# Substitutions in a nanobody designed against histone deacetylase 6

The target is histone deacetylase 6, in a sequence that may cover just one domain: MAKCDHSEAVQPVPESGVNVSASCEDCGNMDENWVCLHCYKTLCGRFAKEHMLQHSSAAGHQVVLSAADLSTWCYGCDSYVDNDKTQAAKDSAHASKFGN

The starting nanobody, numbered sequentially like the target, is: QVQLVESGGGLVQAGGSLRLSCAASGSIFKITFMGWYRQAPGKQRELVAVIEGMERTFYADSVEGRSTISSDNAKNTVYLQLSSLKPEDTAVYYCNAIARLLSNPLRVRNYWGQGTQVTVSS

All structures and effects here come from comparing computed models, and none is measured.

1. V108S and R109Y, made together in CDR3, leave predicted affinity about the same. Val108 rests against the target's Ala68 and Asp69, whereas Ser108 touches only Asp69 and hydrogen-bonds to it. Tyr109 gives up arginine's salt bridge to the target's Glu32 and finds no lasting partner. Hydrogen bonds also shift elsewhere, so gains and losses may cancel. The starting design remains the parent, the best design so far.

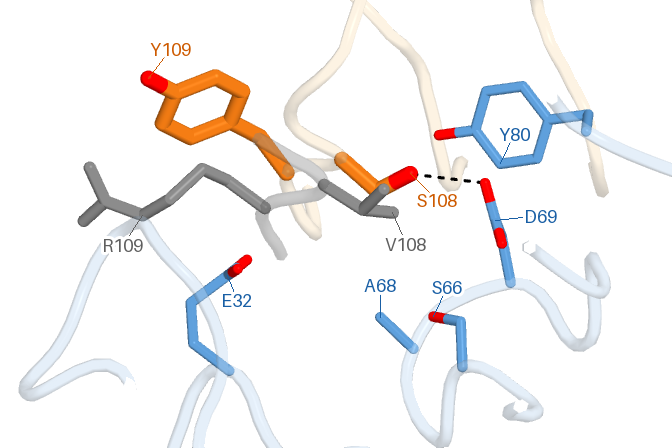
V108S and R109Y near the target's Glu32, Ala68 and Asp69, with old side chains in gray, new ones in orange and target residues in blue. The close-ups each come from a single predicted structure, whose polar contacts are dashed; some don't hold up in repeat predictions, and the text doesn't count them.

2. R100P, in CDR3, is strongly disfavored by the calculation. Arg100 forms a salt bridge with the target's Asp69, hydrogen-bonds to Ser71 and lies against Tyr80. With proline, the model cannot place the nanobody reliably. Proline has neither the charge nor the reach for these interactions, and it also constrains the backbone.

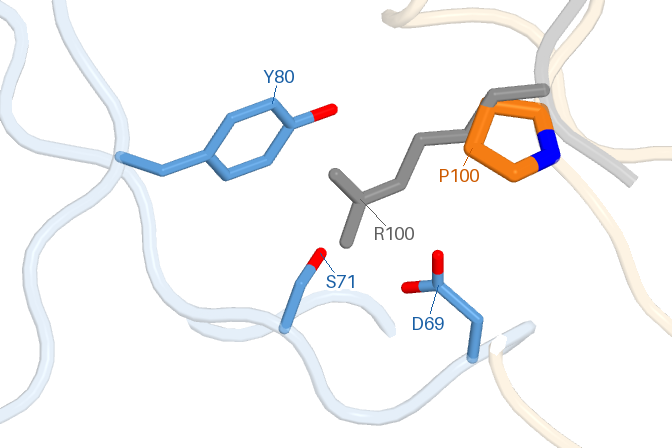
R100P with the target's Asp69, Ser71 and Tyr80.

3. L106I, in CDR3, makes no appreciable difference to the prediction. Leu106 sits against the target's Trp34 and Trp73, and isoleucine keeps those contacts while also reaching Arg46 and Tyr75. This aromatic patch seems to accept either hydrophobic shape, and touching more residues brings no evident advantage. The parent keeps leucine.

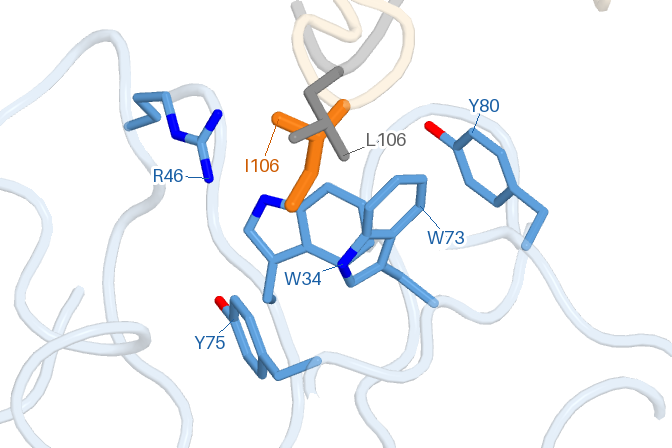
L106I among the target's Trp34, Arg46, Trp73 and Tyr75.

4. With V108K, the nanobody is expected to be a weaker binder. Valine fits against the target's Ala68 and Asp69, but the lysine variant has no dependable docked position. A positive charge near Asp69 might look attractive, yet the long side chain may be hard to accommodate where the binder's Arg100 already engages that carboxylate.

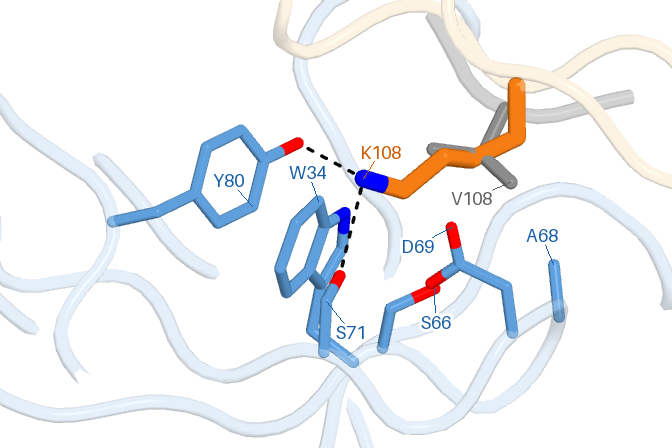
V108K near the target's Trp34, Ala68 and Asp69.

5. T32H, in CDR1, is expected to hurt. The binder's Thr32 nestles against the target's Asp69 and hydrogen-bonds to it, and with histidine the binding arrangement becomes uncertain. Histidine can also donate a hydrogen bond, but its ring probably cannot reproduce the geometry of a short hydroxyl side chain.

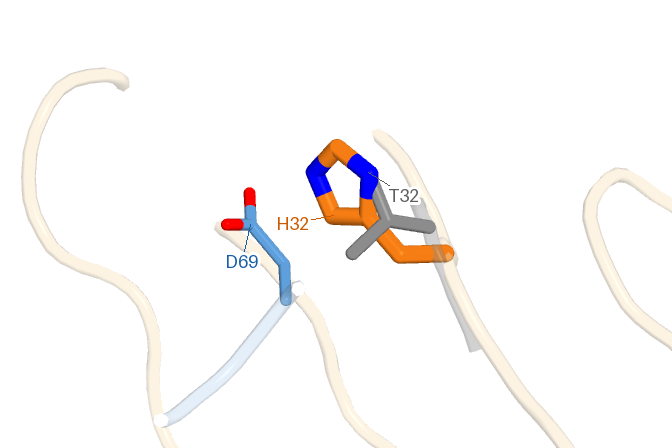
T32H beside the target's Asp69.

6. Predicted affinity holds roughly steady with R109L. Leucine still touches the target's Glu32 but cannot form arginine's salt bridge, and the hydrogen bond from the binder's Glu52 to the target's His94 also disappears. Neither polar interaction appears essential in this parent, which stays unchanged.

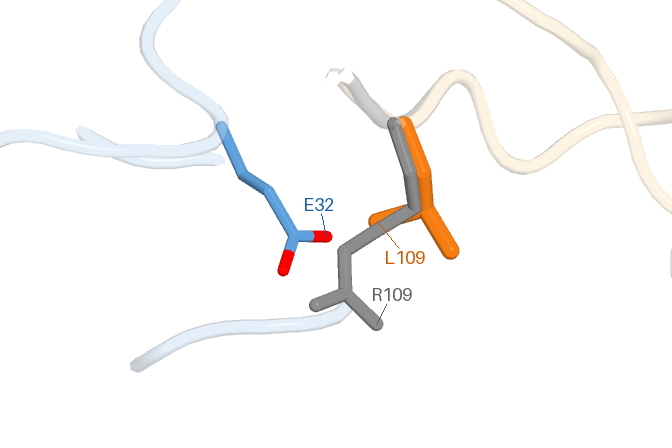
R109L beside the target's Glu32.

7. R107Y, in CDR3, comes out far ahead in the prediction. Arg107 has a salt bridge to the target's Glu32 and leans on Phe47, and tyrosine keeps only the Phe47 contact. Around it, the binder's Asn104 gains a hydrogen bond to the target's Arg46, Pro105 meets the target's Trp73, and Arg109 shifts toward the target's Phe47 while staying paired with Glu32. An aromatic ring may suit Phe47 better, and removing a positive charge near Arg46 may help the loop settle. This variant becomes the parent.

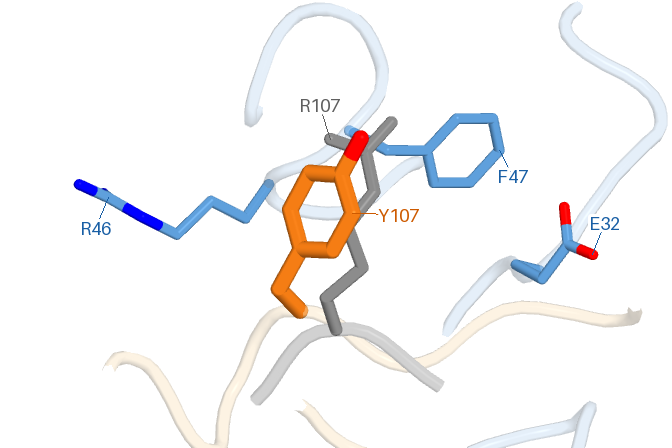
R107Y with the target's Glu32, Arg46 and Phe47.

8. The calculation is essentially indifferent to E52D, in CDR2. In this parent Glu52 only grazes the target's His94, and the shorter aspartate makes no consistent contact. The binder's Phe33 also lets go of the target's Lys97. There seems to be little to lose at position 52, and glutamate stays.

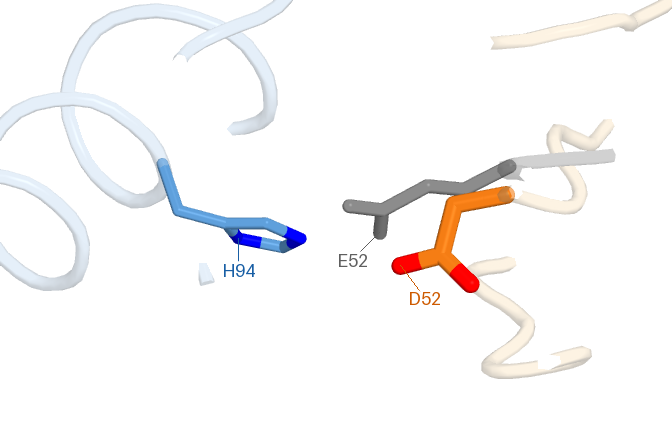
E52D near the target's His94.

9. Predicted affinity decreases sharply when T32Y and Y107F are combined. In the parent, Thr32 hydrogen-bonds to the target's Asp69 and Tyr107 lies against the target's Phe47, but the variant cannot be docked with any certainty. A bulky ring at position 32 is a plausible cause, given the histidine result. However, Tyr107 loses its hydroxyl at the same time, and the two effects cannot be separated.

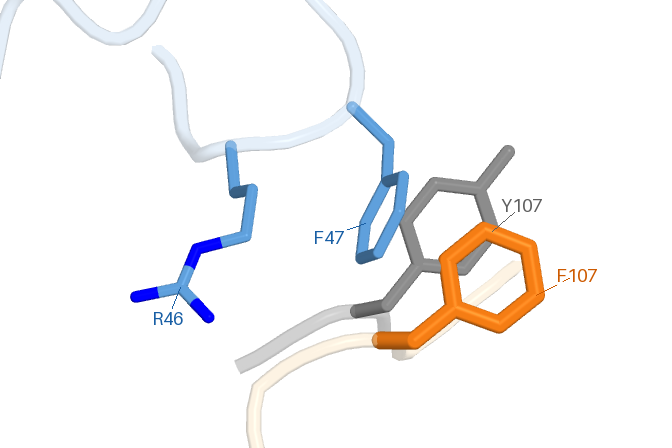
Y107F beside the target's Arg46 and Phe47.

10. R100G falls far behind the parent in the prediction. Glycine retains none of arginine's interactions with the target's Asp69, Ser71 and Tyr80. The losses spread: the binder's Thr32 and Asn104 drop their hydrogen bonds, and its Phe58 leaves the target's Phe98. Since both rigid proline and flexible glycine fare badly, the missing arginine side chain is the likely common cause.

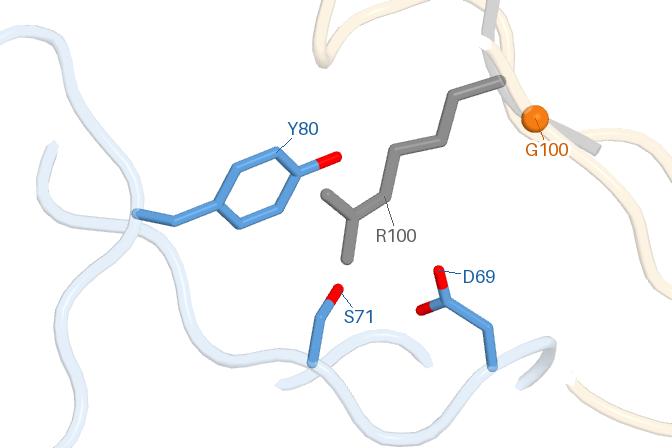
R100G with the target's Asp69, Ser71 and Tyr80.

11. T32I is expected to make a much weaker binder. Isoleucine still touches the target's Asp69 but has no hydroxyl to bond with it. The binder's Arg100 loses its hydrogen bond to the target's Ser71, and Phe33 and Phe58 lose contact with the target's Lys97 and Phe98, respectively. Taken with the histidine and tyrosine variants, this suggests that position 32 needs both small size and a well-placed hydrogen-bond donor.

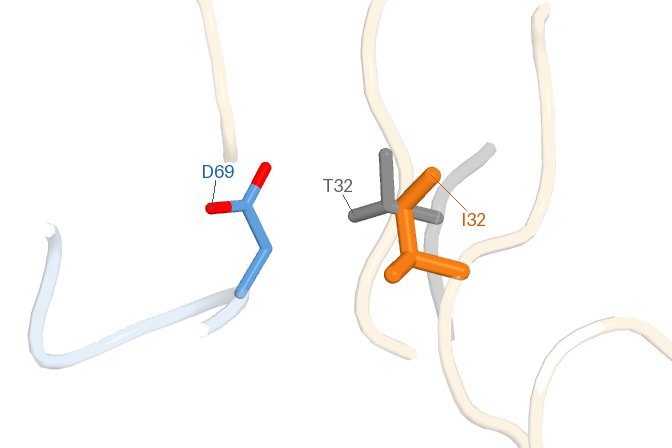
T32I beside the target's Asp69.

12. The calculation heavily disfavors R100S. Serine is polar, but it makes no persistent contact where arginine spans the target's Asp69, Ser71 and Tyr80. The binder's Thr32 again loses its bond to Asp69, Phe58 leaves the target's Phe98, and Asn110 loses a hydrogen bond to the target's Glu32. Arginine's length and charge apparently help hold the wider interface in place.

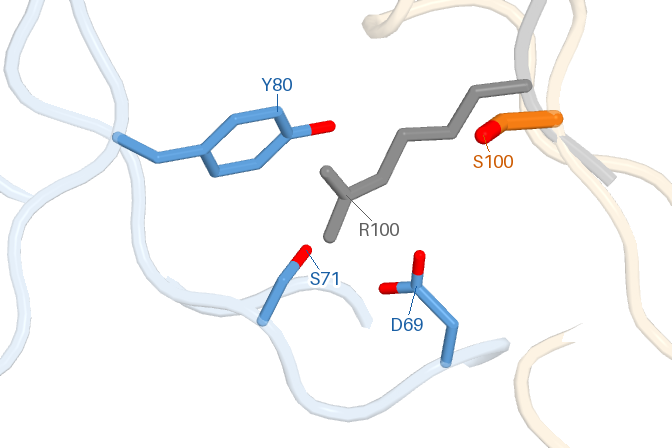
R100S with the target's Asp69, Ser71 and Tyr80.

13. Predicted affinity increases with N104D, in CDR3. Asn104 touches the target's Arg46 and hydrogen-bonds to it, and aspartate turns that bond into a salt bridge. The two side chains are nearly the same shape and no other contact changes, so the added charge complementarity probably explains the gain. Asp104 is carried forward alongside Tyr107.

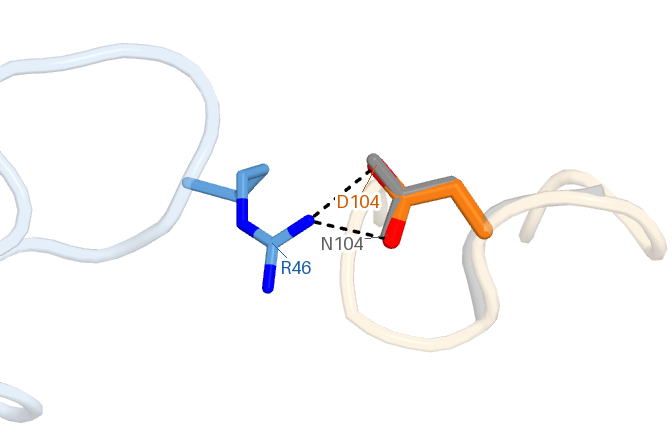
N104D beside the target's Arg46.

14. L106D is expected to hurt badly. Leucine contacts the target's Trp34, Arg46 and Trp73, whereas aspartate forms a salt bridge with Arg46 and abandons both tryptophans. The binder's Asn110 also loses its hydrogen bonds to the target's Glu32, and small gains elsewhere do not compensate. With isoleucine tolerated here, hydrophobic cover for the tryptophans seems worth much more than another charge near Arg46, which Asp104 already serves.

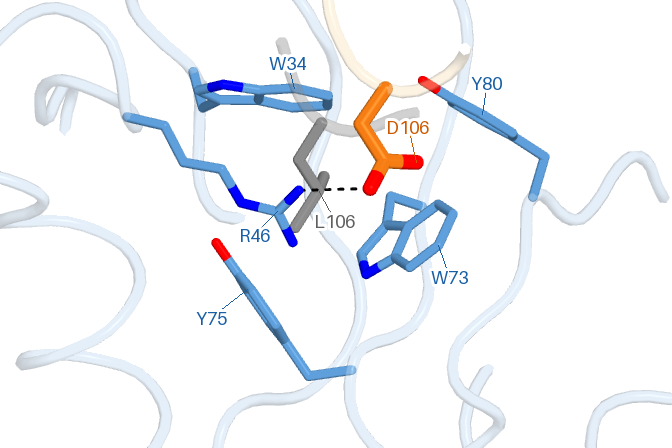
L106D among the target's Trp34, Arg46 and Trp73.

15. F33I in CDR1 and F58H in CDR2 are together favored by the calculation. Phe33 touches the target's Asp69, Leu70, Lys97 and Phe98, while the smaller isoleucine keeps only Asp69. Phe58 lies against the target's His94 and Phe98. Histidine leaves His94 but stays on Phe98, and it hydrogen-bonds to that residue's backbone and to the target's Asn100. The binder's Glu52 also regains its bond to His94. These polar contacts may outweigh the lost packing, though neither substitution is tested alone. Both enter the parent.

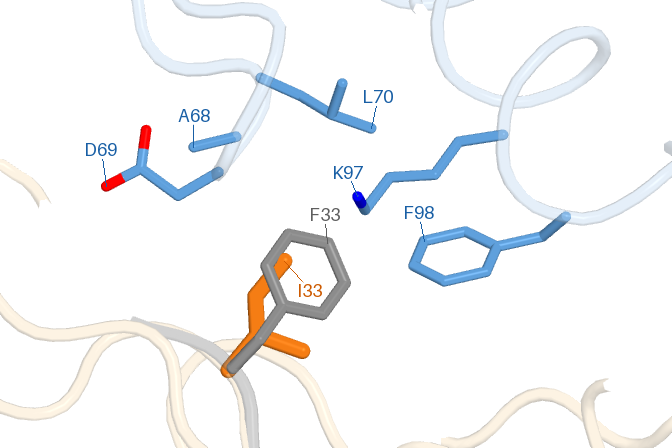
F33I near the target's Asp69, Leu70, Lys97 and Phe98.

16. R109N comes out behind in the prediction. Asparagine keeps arginine's contact with the target's Phe47 but loses the salt bridge to Glu32, and the binder's Asn110 loses its hydrogen bonds to that same glutamate. The salt bridge alone may not explain this, because the leucine and tyrosine variants gave it up at no clear cost. Those came from the starting design, so Arg109 may matter more now that Tyr107 has replaced another of Glu32's partners. Arginine is retained.

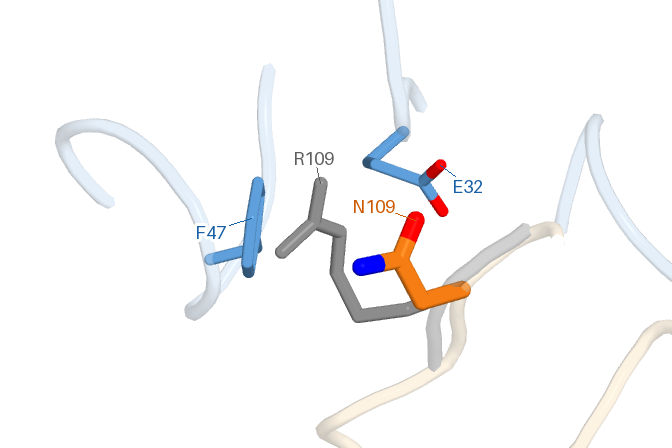
R109N with the target's Glu32 and Phe47.

17. With I98G, in CDR3, predicted affinity decreases. The binder's Ile98 rests against the target's Ala68 and Asp69, and glycine has no side chain to fill that space. The binder's Val108 and Asn110 pick up contacts there, but His58 slips off the target's Phe98 and Asn110 loses a bond to the target's Glu32. Isoleucine's bulk probably helps seat the nanobody, and the parent keeps it.

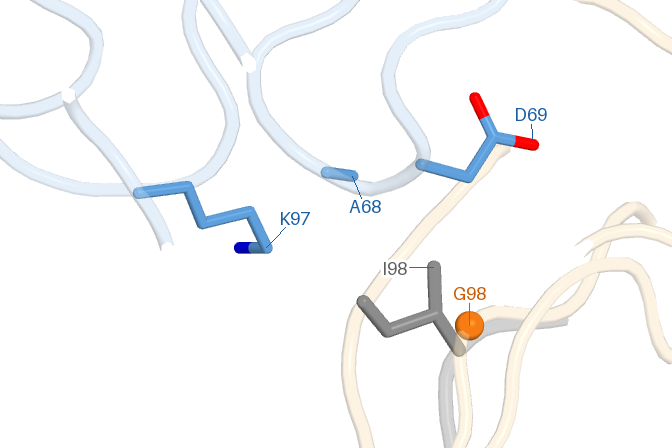
I98G near the target's Ala68 and Asp69.

The best design overall is variant 15, which carries F33I, F58H, N104D and R107Y. It is expected to be a much stronger binder than the starting nanobody, and its interface is modelled with confidence.

Its sequence is: QVQLVESGGGLVQAGGSLRLSCAASGSIFKITIMGWYRQAPGKQRELVAVIEGMERTHYADSVEGRSTISSDNAKNTVYLQLSSLKPEDTAVYYCNAIARLLSDPLYVRNYWGQGTQVTVSS

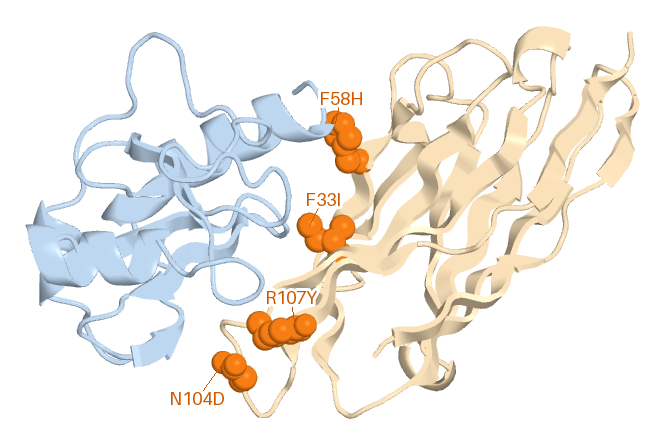
The final complex, with the target in pale blue, the binder in pale orange and the side chains that differ from the start as orange spheres.

The predictions favor a binder built around the target's Asp69. Arginine at binder position 100 pairs with it while reaching the target's Ser71 and Tyr80, threonine at 32 supplies a close hydrogen bond, and isoleucine at 98 adds hydrophobic bulk beside it. Along the rest of CDR3, the calculation prefers aspartate at 104 opposite the target's Arg46, leucine or isoleucine at 106 against the target's Trp34 and Trp73, and tyrosine at 107 against the target's Phe47. In that setting, arginine at 109 is worth keeping for the target's Glu32. Near the target's Phe98 and Asn100, histidine at 58 is favored in combination with isoleucine at 33, while position 52 appears to accept either acidic residue.

The predictions argue against shortening the binder's Arg100, putting a larger or nonpolar side chain at 32, or removing the side chain at 98. They also disfavor aspartate at 106 and lysine at 108, so a nearby opposite charge is not reason enough to replace a hydrophobic residue. Added charge is favored where it strengthens an existing polar contact without disturbing the fit, as at position 104.